Side-chain swaps in an antibody Fv against a DUF7455 protein

The target is a DUF7455 domain-containing protein from Varibaculum: MSEQTYVFDATDRCDTCGAQAWVLARLEAGNLFFCAHHAHALVPALRESGAEIVDNTEQLHLEEAENAPLTSLSRAR

The starting Fv, with heavy (HC) and light (LC) chains each numbered sequentially, is: VH: QVQLVQSGAEVKKPGSSVKVSCKASGYGSSILIFSWVRQAPGQGLEWIGGIDSILDTTNYNAKFQGRVTITVDKSTTTAYMELSSLRSEDTAVYFCARPIISASSGLRTVWGQGTTVTVSS VL: DIQMTQSPSSLSASVGDRVTITCKASQSVNSLLAWYQQKPGKAPKFLIYANLPLQSGVPDRFSGSGSGTDFTLTISSLQPEDFATYFCQQRYSHPYTFGQGTKLEIK

Structure prediction before any mutation:
């Protein structure tokens, strides 16, 4: 089993749109990076074709939860 | 592979509008990310704008802001670019382009054949 | 807007020569840079994105290098069919600007 790790930071940019990348696809043609939205749409086909995927979107979700406004939470009325 | 076929040449008068179509067909054509680029006679390439249906965004070069509208019809996999208030300097070949992504070839760009728009009085 | 400046604007070279075309961005575009070849009367043709080495349908004499602001397209052994104009494009931020082009003439 080969675990491939990659440490993402804000300089990693989506090759489709330039936004911050959270997913890396390792391809024969070289590495491509994706933001969460483009990864959701594009990466599944790459994975089925045998590309190795490094997915850091769990960290994105943790950061979104930290920044979620409390007023969006349901309060029993 | 994805193929992009554009509408035919147009001759327009100053002050009018033109709407160019770009139909995507073939494998992968359902992903609706398009760019529009123009090339005036003897000149370089100029990015007009693009639409990204994954992000649900449309972006324009500020040079064309207020005069250009880019849309996509998902049911026909066709992108459109409409340019209004035409001037003679809008005479150019207009190209559509979109990405193709695959494990074997990475990210590539596919171009339509171009649509000549001539603006003259 | 990120300005892309190509050098030279034109050049002449002989078959078999090694040719180098440069592209400089006014600010970092990371590696989000593409190269295109355009022959007269034709749509641009994709060559290279992000200096990736495997390019289907592109001869292996074409290679790209660089990151940040300075990028190079190299043709290792020029062929007669390489007569064309070459453009770089940054795809880092909107508007996705092009360089002004480099016209390559074969002696």
């Amino acid at each position: 089993m080969s675990e491939q790790t990659y440490v993402f930071d804000a300089t990693d940019r989506c090759d489709t749109c330039g936004a911050q990348a959270w997913v890396l696809a390792r391809l024969e043609a070289g590495n491509l990076f994706f933001c969460a939205h483009h990864a959701h749409a594009l990466v599944p086909a790459l994975r089925e074709s045998g590309a190795e995927i490094v997915d850091n979107t769990e960290q994105l979700h943790l950061e979104e939860a930290e920044n979620a406004p409390l007023t969006s939470l349901s309060r029993a009325r | 592979q994805v193929q992009l076929v554009q509408s035919g040449a147009e001759v327009k008068k100053p002050g009018s509008s033109v709407k160019v179509s770009c139909k995507a067909s073939g494998y992968g054509s359902s992903i609706l990310i398009f760019s529009w680029v123009r090339q005036a006679p003897g000149q370089g390439l100029e990015w007009i704008g693009g639409i990204d249906s994954i992000l649900d965004t449309t972006n324009y070069n500020a040079k064309f802001q207020g005069r250009v509208t880019i849309t996509v019809d998902k049911s026909t996999t066709t992108a459109y670019m409409e340019l209004s208030s035409l001037r003679s300097e809008d005479t150019a070949v207009y190209f559509c382009a979109r990405p193709i992504i695959s494990a074997s070839s990475g990210l590539r760009t596919v171009w339509g054949q171009g649509t000549t728009v001539t603006v003259s009085s | 807007d990120i300005q892309m400046t190509q050098s030279p604007s034109s050049l002449s070279a002989s078959v078999g020569d090694r040719v180098t075309i440069t592209c400089k961005a006014s600010q970092s575009v990371n590696s989000l840079l593409a190269w295109y070849q355009q022959k007269p009367g034709k749509a641009p043709k994709f060559l290279i994105y992000a200096n990736l080495p495997l390019q289907s349908g592109v001869p292996d004499r074409f290679s790209g290098s660089g990151s940040g602001t300075d990028f190079t397209l190299t043709i290792s052994s020029l062929q007669p069919e390489d007569f064309a104009t070459y453009f770089c494009q940054q795809r880092y931020s909107h508007p996705y600007t092009f360089g002004q082009g480099t016209k390559l003439e074969i002696k």

All structures and binding outcomes here are computational predictions, and none has been measured.

The first variant changes HC isoleucine 54 to asparagine and HC alanine 103 to isoleucine. In the starting design, our initial reference, Ile54 rests against target His37, His38, Ala41 and Leu42, while Ala103 grazes the target around Leu27 and Ser49. Computed binding goes down sharply, leaving no reliable pose. A polar amide may suit the helical patch poorly, or the new isoleucine may crowd its site.

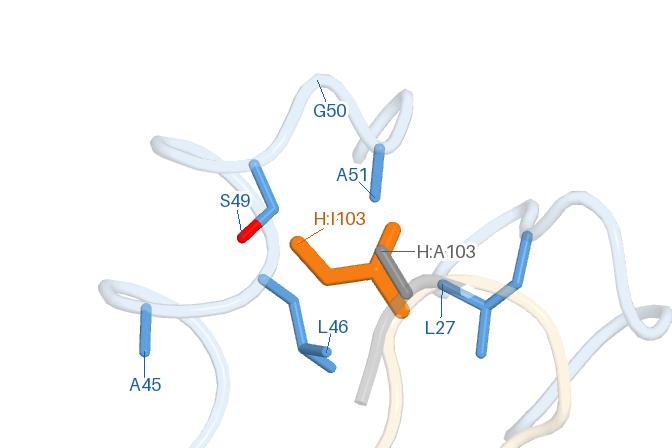
HC alanine 103 (old, gray) to isoleucine (new, orange), overlaid on the reference pose near target Leu27, Leu46 and Ser49 (blue). These views use one predicted model apiece and draw its polar contacts as dashes; a bond that most other predictions lack is treated as absent in the text.

Changing HC isoleucine 31 to valine shortens a CDR-H1 side chain that leans on target Leu42. The variant scores far below the reference. It cannot be placed with confidence, and the contacts do not explain why one carbon costs so much here.

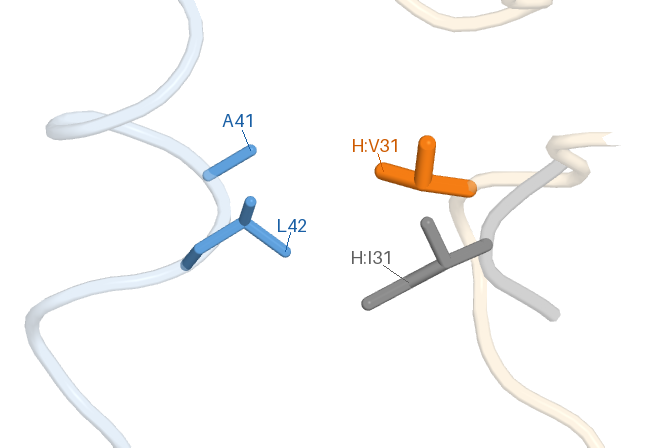
HC isoleucine 31 to valine, overlaid near target Ala41 and Leu42.

Next come HC aspartate 52 to isoleucine and LC leucine 52 to tyrosine. The aspartate hydrogen-bonds to target His38, and the leucine lies against target Gly30. The modelled interaction gets much weaker, and its geometry is uncertain. Isoleucine cannot make that hydrogen bond, a plausible cause, though the bulky tyrosine may contribute.

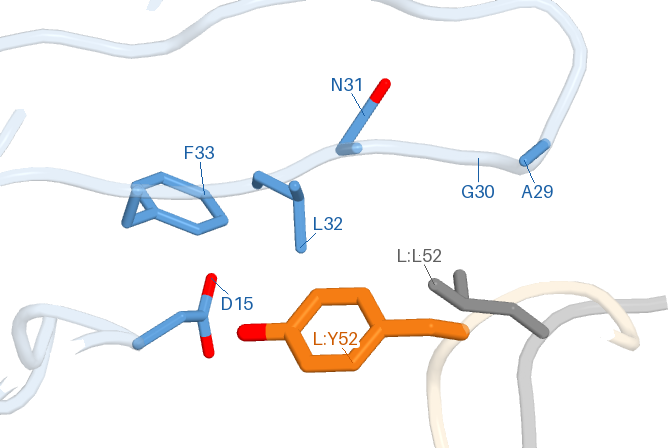
LC leucine 52 to tyrosine, overlaid near target Ala29, Gly30 and Asn31.

Swapping LC leucine 54 to serine alters a CDR-L2 residue with no consistent target contact. Computed binding holds level, and the reference stays. Serine does not engage the target either, which probably explains the indifference.

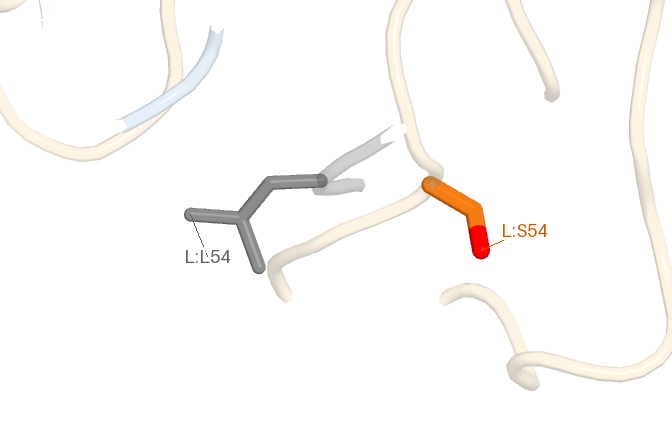
LC leucine 54 to serine, with no target residue near enough to draw.

HC alanine 103 to valine enlarges a CDR-H3 residue that skims target Leu27, Glu28, Ala29, Leu46 and Ser49. The variant scores about level with the reference and is not kept. Valine packs against target Glu28 and Ser49, and its backbone hydrogen-bonds to that of Glu28. Extra contacts do not automatically improve a prediction.

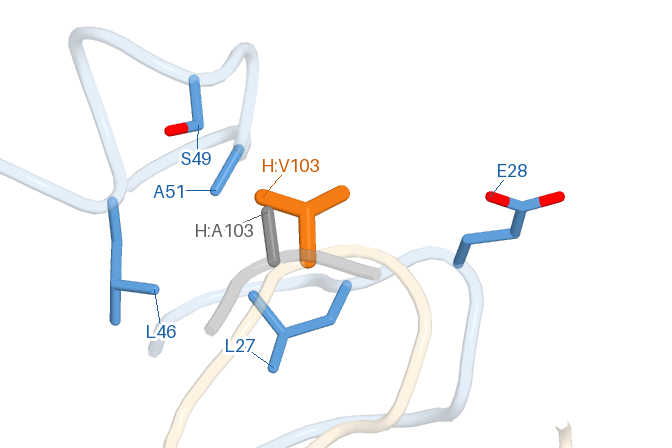
HC alanine 103 to valine, near target Leu27, Glu28 and Ser49.

LC leucine 52 to isoleucine reshapes the side chain lying against target Gly30. This swap is expected to hurt, and it yields no dependable pose. Since both residues are similarly hydrophobic, the cause may be shape: isoleucine branches closer to the backbone.

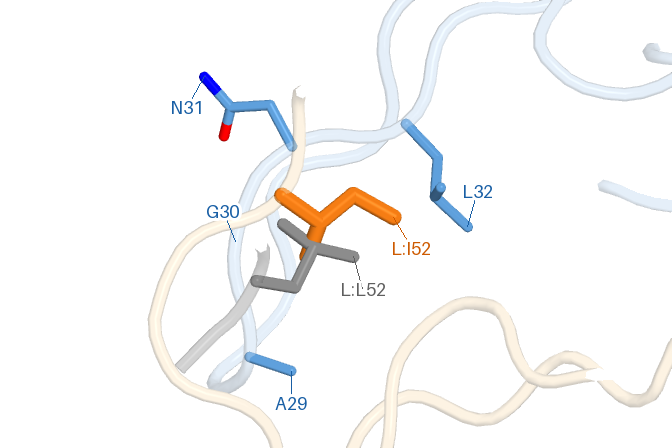
LC leucine 52 to isoleucine, beside target Ala29 and Gly30.

LC asparagine 30 to glutamine is paired with LC tyrosine 92 to glutamine. Both original residues touch target Arg13, and Asn30 also hydrogen-bonds to the backbone of target Thr11. The predicted effect is strongly negative, with the binding mode unresolved. Disturbing both neighbours of Arg13 may loosen this region, but neither swap can be blamed alone.

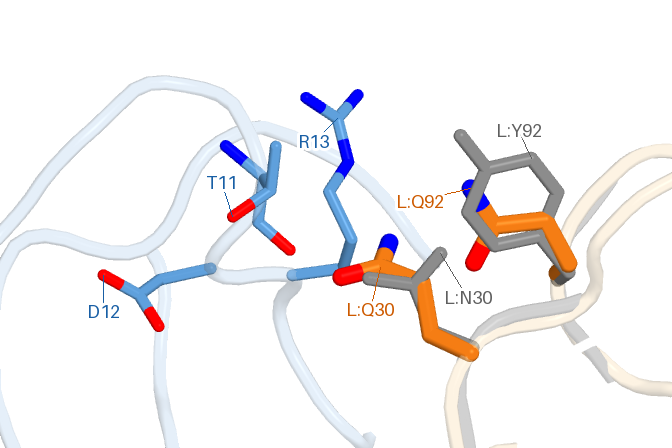
LC asparagine 30 and tyrosine 92, each to glutamine, overlaid near target Thr11 and Arg13.

Another variant combines HC proline 99 to leucine with LC leucine 52 to asparagine. Pro99, in CDR-H3, has no lasting target contact, while Leu52 meets target Gly30. Computed binding goes up, and this becomes the reference. Leu99 reaches target Thr16 and Asn52 hydrogen-bonds to the backbone of target Ala29, although HC Ile54 loses target His37 and HC Leu55 loses target Cys17. Added packing, a polar partner for the loop backbone, or both may outweigh those losses.

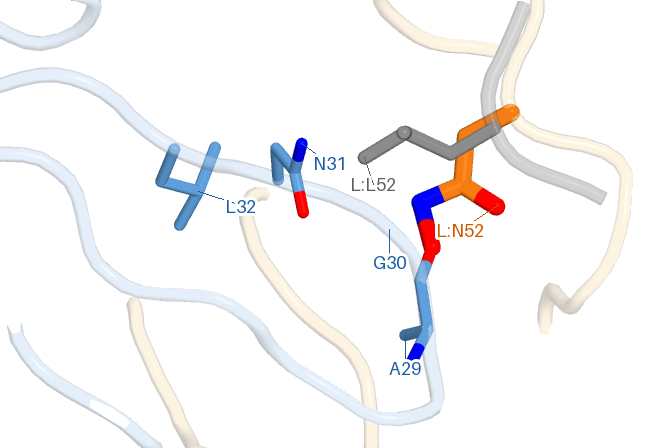
LC leucine 52 to asparagine, beside target Ala29 and Gly30.

Within CDR-H3, HC isoleucine 101 to methionine accompanies HC leucine 107 to tyrosine. Ile101 sits against target Phe34 and Leu46, and Leu107 against target Asp15 and Leu32. The pair scores far below the reference and gives no trustworthy pose. Flexible methionine may fit the hydrophobic patch less snugly, or the tyrosine hydroxyl may be hard to accommodate.

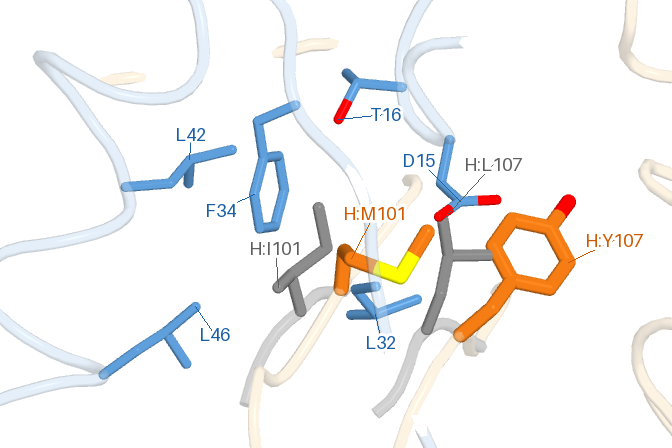
HC isoleucine 101 to methionine and leucine 107 to tyrosine, overlaid near target Asp15, Leu32, Phe34 and Leu46.

In the same loop, HC alanine 103 to methionine and HC serine 105 to phenylalanine replace small residues that only brush the target around Ala29. The modelled interaction is essentially unchanged, so neither is kept. Met103 spreads over target Leu27, Glu28, Ser49, Gly50 and Ala51, but Phe105 hardly reaches Ala29, and a contact between LC Leu54 and Ala29 in the current reference disappears. Gains and losses may cancel.

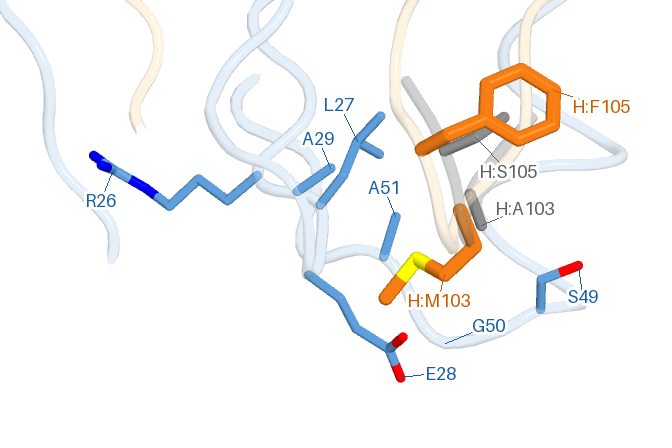
HC alanine 103 to methionine and serine 105 to phenylalanine, near target Leu27, Ala29 and Ser49.

LC tyrosine 92 to leucine removes a CDR-L3 ring that rests on target Arg13. The predicted effect is positive, and the swap joins the reference. Leucine still touches Arg13, while LC Asn30 stops doing so. A compact aliphatic group may fit better along the arginine's carbon chain, though the contacts alone do not explain the gain.

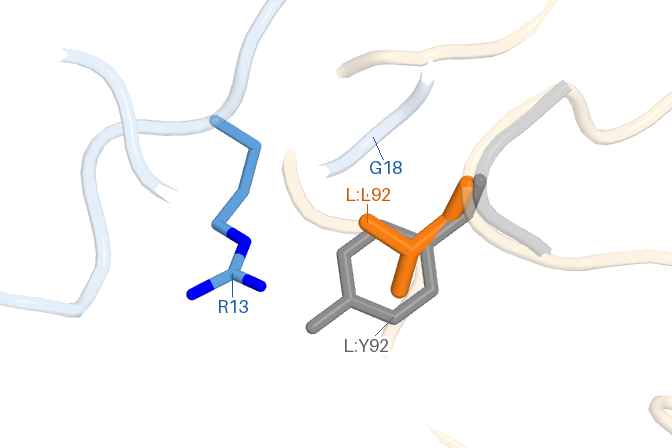
LC tyrosine 92 to leucine, near target Arg13 and Gly18.

HC isoleucine 33 to arginine comes with HC serine 105 to alanine. Ile33 lightly touches target Thr16 and His38, as Ser105 does target Ala29. Computed binding drops steeply. Arg33 only grazes target Thr16 and Cys17, Ala105 stays marginal, and HC Ile31 comes off target Leu42. A long charged side chain without a partner is the likelier culprit, though it is not tested alone.

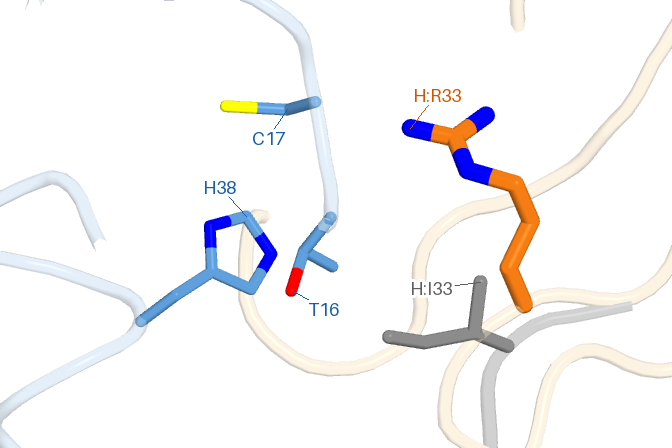
HC isoleucine 33 to arginine, near target Thr16, Cys17 and His38.

HC isoleucine 31 to alanine removes most of the side chain that meets target Leu42. The predicted effect is neutral, and isoleucine stays. Alanine scarcely reaches Leu42, suggesting that this packing is dispensable in the present reference, despite the earlier valine result.

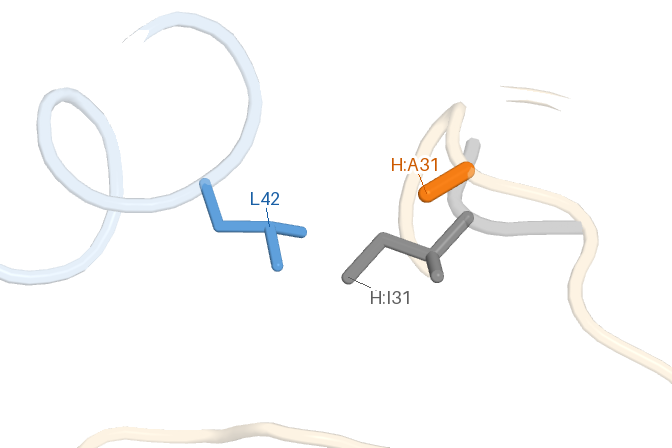
HC isoleucine 31 to alanine, beside target Leu42.

HC leucine 99 to serine puts a small polar group where leucine presses on target Thr16. The modelled interaction gets far weaker. Serine, like the original proline, makes no sustained contact, so this single swap suggests that leucine's reach and packing matter.

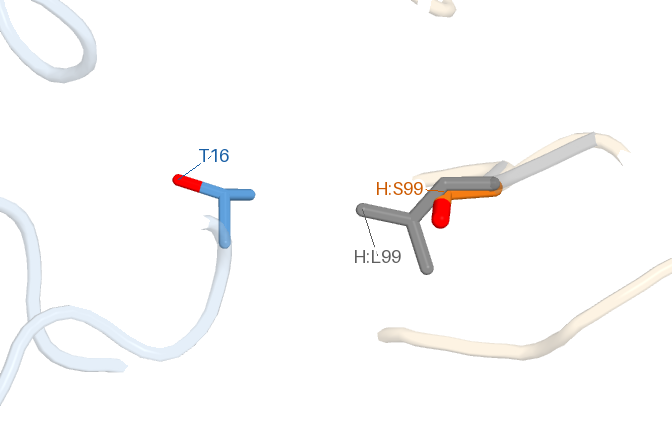
HC leucine 99 to serine, beside target Thr16.

HC serine 104 to isoleucine is tried with LC asparagine 30 to glutamate. Ser104 skims target Ala29, and Asn30 hydrogen-bonds to the target's Thr11 backbone. Computed binding stays about the same, and the reference stands. Ile104 remains peripheral, while Glu30 lies against target Thr11 and Arg13, perhaps making up for the lost hydrogen bond.

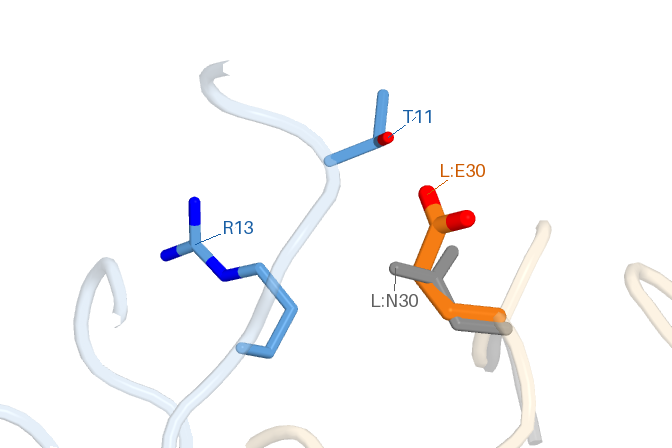
LC asparagine 30 to glutamate, near target Thr11 and Arg13.

The next pair is HC leucine 107 to phenylalanine and LC serine 31 to arginine. Leu107 contacts target Asp15 and Leu32, whereas Ser31, in CDR-L1, has no regular target partner. The variant scores above the reference and replaces it. Phe107 retains only the Asp15 contact. Arg31 forms a salt bridge with target Asp15, hydrogen-bonds to the backbone of target Asn31 and lies against target Phe33. Arginine's length and charge offer a plausible explanation, but the two contributions cannot be separated.

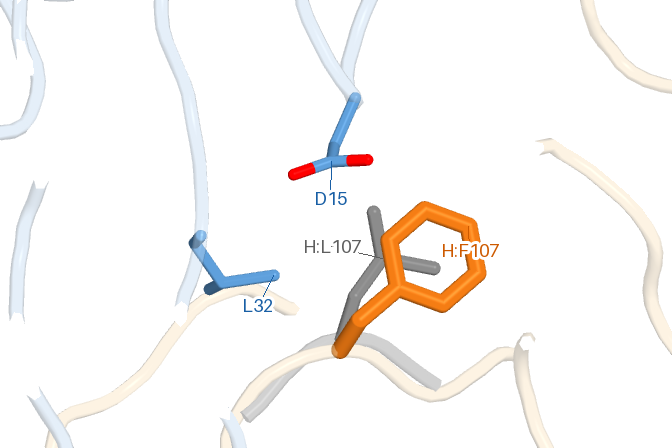
HC leucine 107 to phenylalanine, near target Asp15 and Leu32.

HC isoleucine 31 to valine returns, now with HC serine 104 to asparagine. Here Ile31 touches target Ala41 and Leu42, and Ser104 brushes target Ala29. The variant scores on a par with the reference and is set aside. Val31 keeps Leu42, and Asn104 stays at the fringe. The contrast with valine in the starting design suggests that its effect depends on the surrounding sequence.

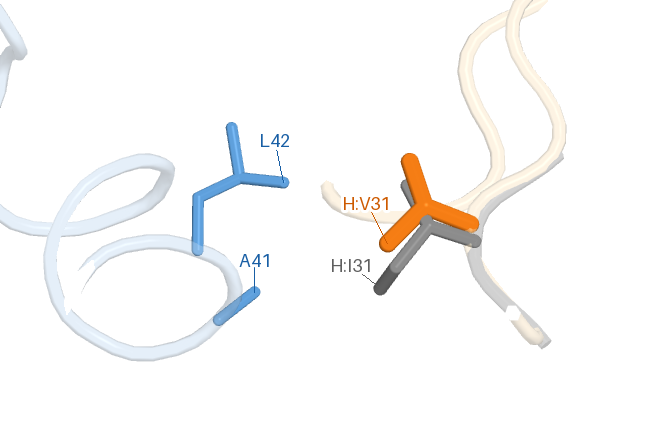
HC isoleucine 31 to valine, near target Ala41 and Leu42.

HC aspartate 52 to tyrosine and LC leucine 32 to glutamine replace, respectively, a hydrogen-bond partner of target His38 and a residue resting on target Arg13. Together they are expected to hurt badly, and no convincing pose emerges. Both variants lacking Asp52 fare poorly, which points to its hydrogen bond, but each carries a second swap.

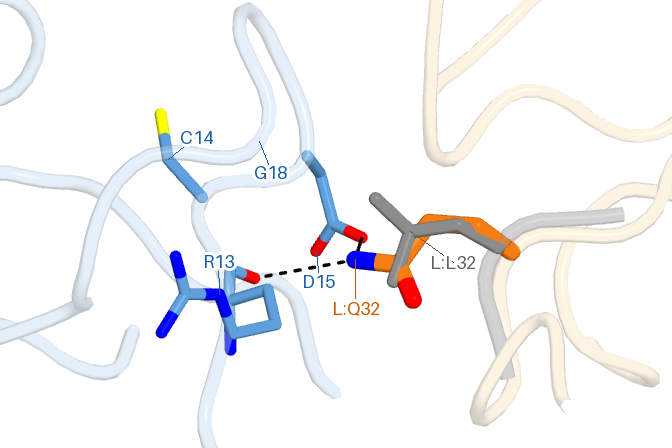
LC leucine 32 to glutamine, near target Arg13, Cys14 and Asp15.

The best design carries HC Leu99 and Phe107 with LC Arg31, Asn52 and Leu92, and its predicted binding ranks far above the start: VH: QVQLVQSGAEVKKPGSSVKVSCKASGYGSSILIFSWVRQAPGQGLEWIGGIDSILDTTNYNAKFQGRVTITVDKSTTTAYMELSSLRSEDTAVYFCARLIISASSGFRTVWGQGTTVTVSS VL: DIQMTQSPSSLSASVGDRVTITCKASQSVNRLLAWYQQKPGKAPKFLIYANNPLQSGVPDRFSGSGSGTDFTLTISSLQPEDFATYFCQQRLSHPYTFGQGTKLEIK

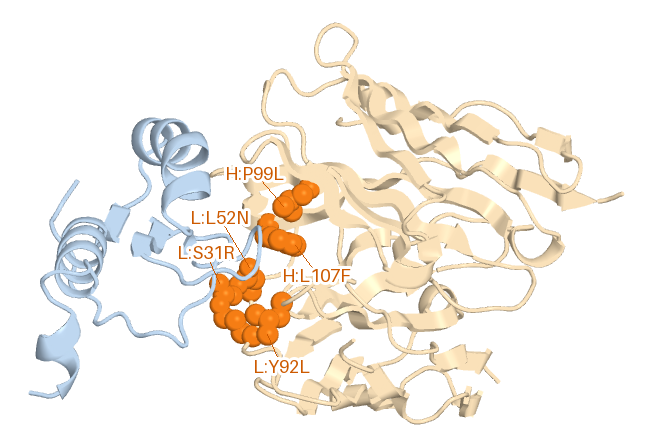
The final complex, with the target pale blue, the binder pale orange and side chains that differ from the start as orange spheres.

The predictions favor a binder that surrounds the target loop from Thr11 to Thr16. The clearest preferences are for leucine at HC 99, against Thr16, and at LC 92, against Arg13, which LC Asn30 and Leu32 also touch. Target Asp15 takes a positive charge from LC Arg31, a hydrogen bond from LC Tyr49 and packing from HC Phe107, with the arginine and phenylalanine supported only as a pair. LC Asn52 also arrives in a pair, and it ends up against target Gly30 without its earlier hydrogen bond.

Elsewhere, the models favor keeping HC Asp52 as a polar partner for target His38, aliphatic HC Ile54 and Leu55 on that helical face, and HC Ile101 on target Phe34 and Leu46, although none is tested alone. Extra bulk at HC 103 to 105 brings no predicted gain, and tolerance at HC 31 depends on context. The predictions argue against serine at HC 99 and isoleucine at LC 52 and, less directly, against arginine at HC 33 or polar amides in place of the hydrophobic residues at HC 54, LC 32 and LC 92.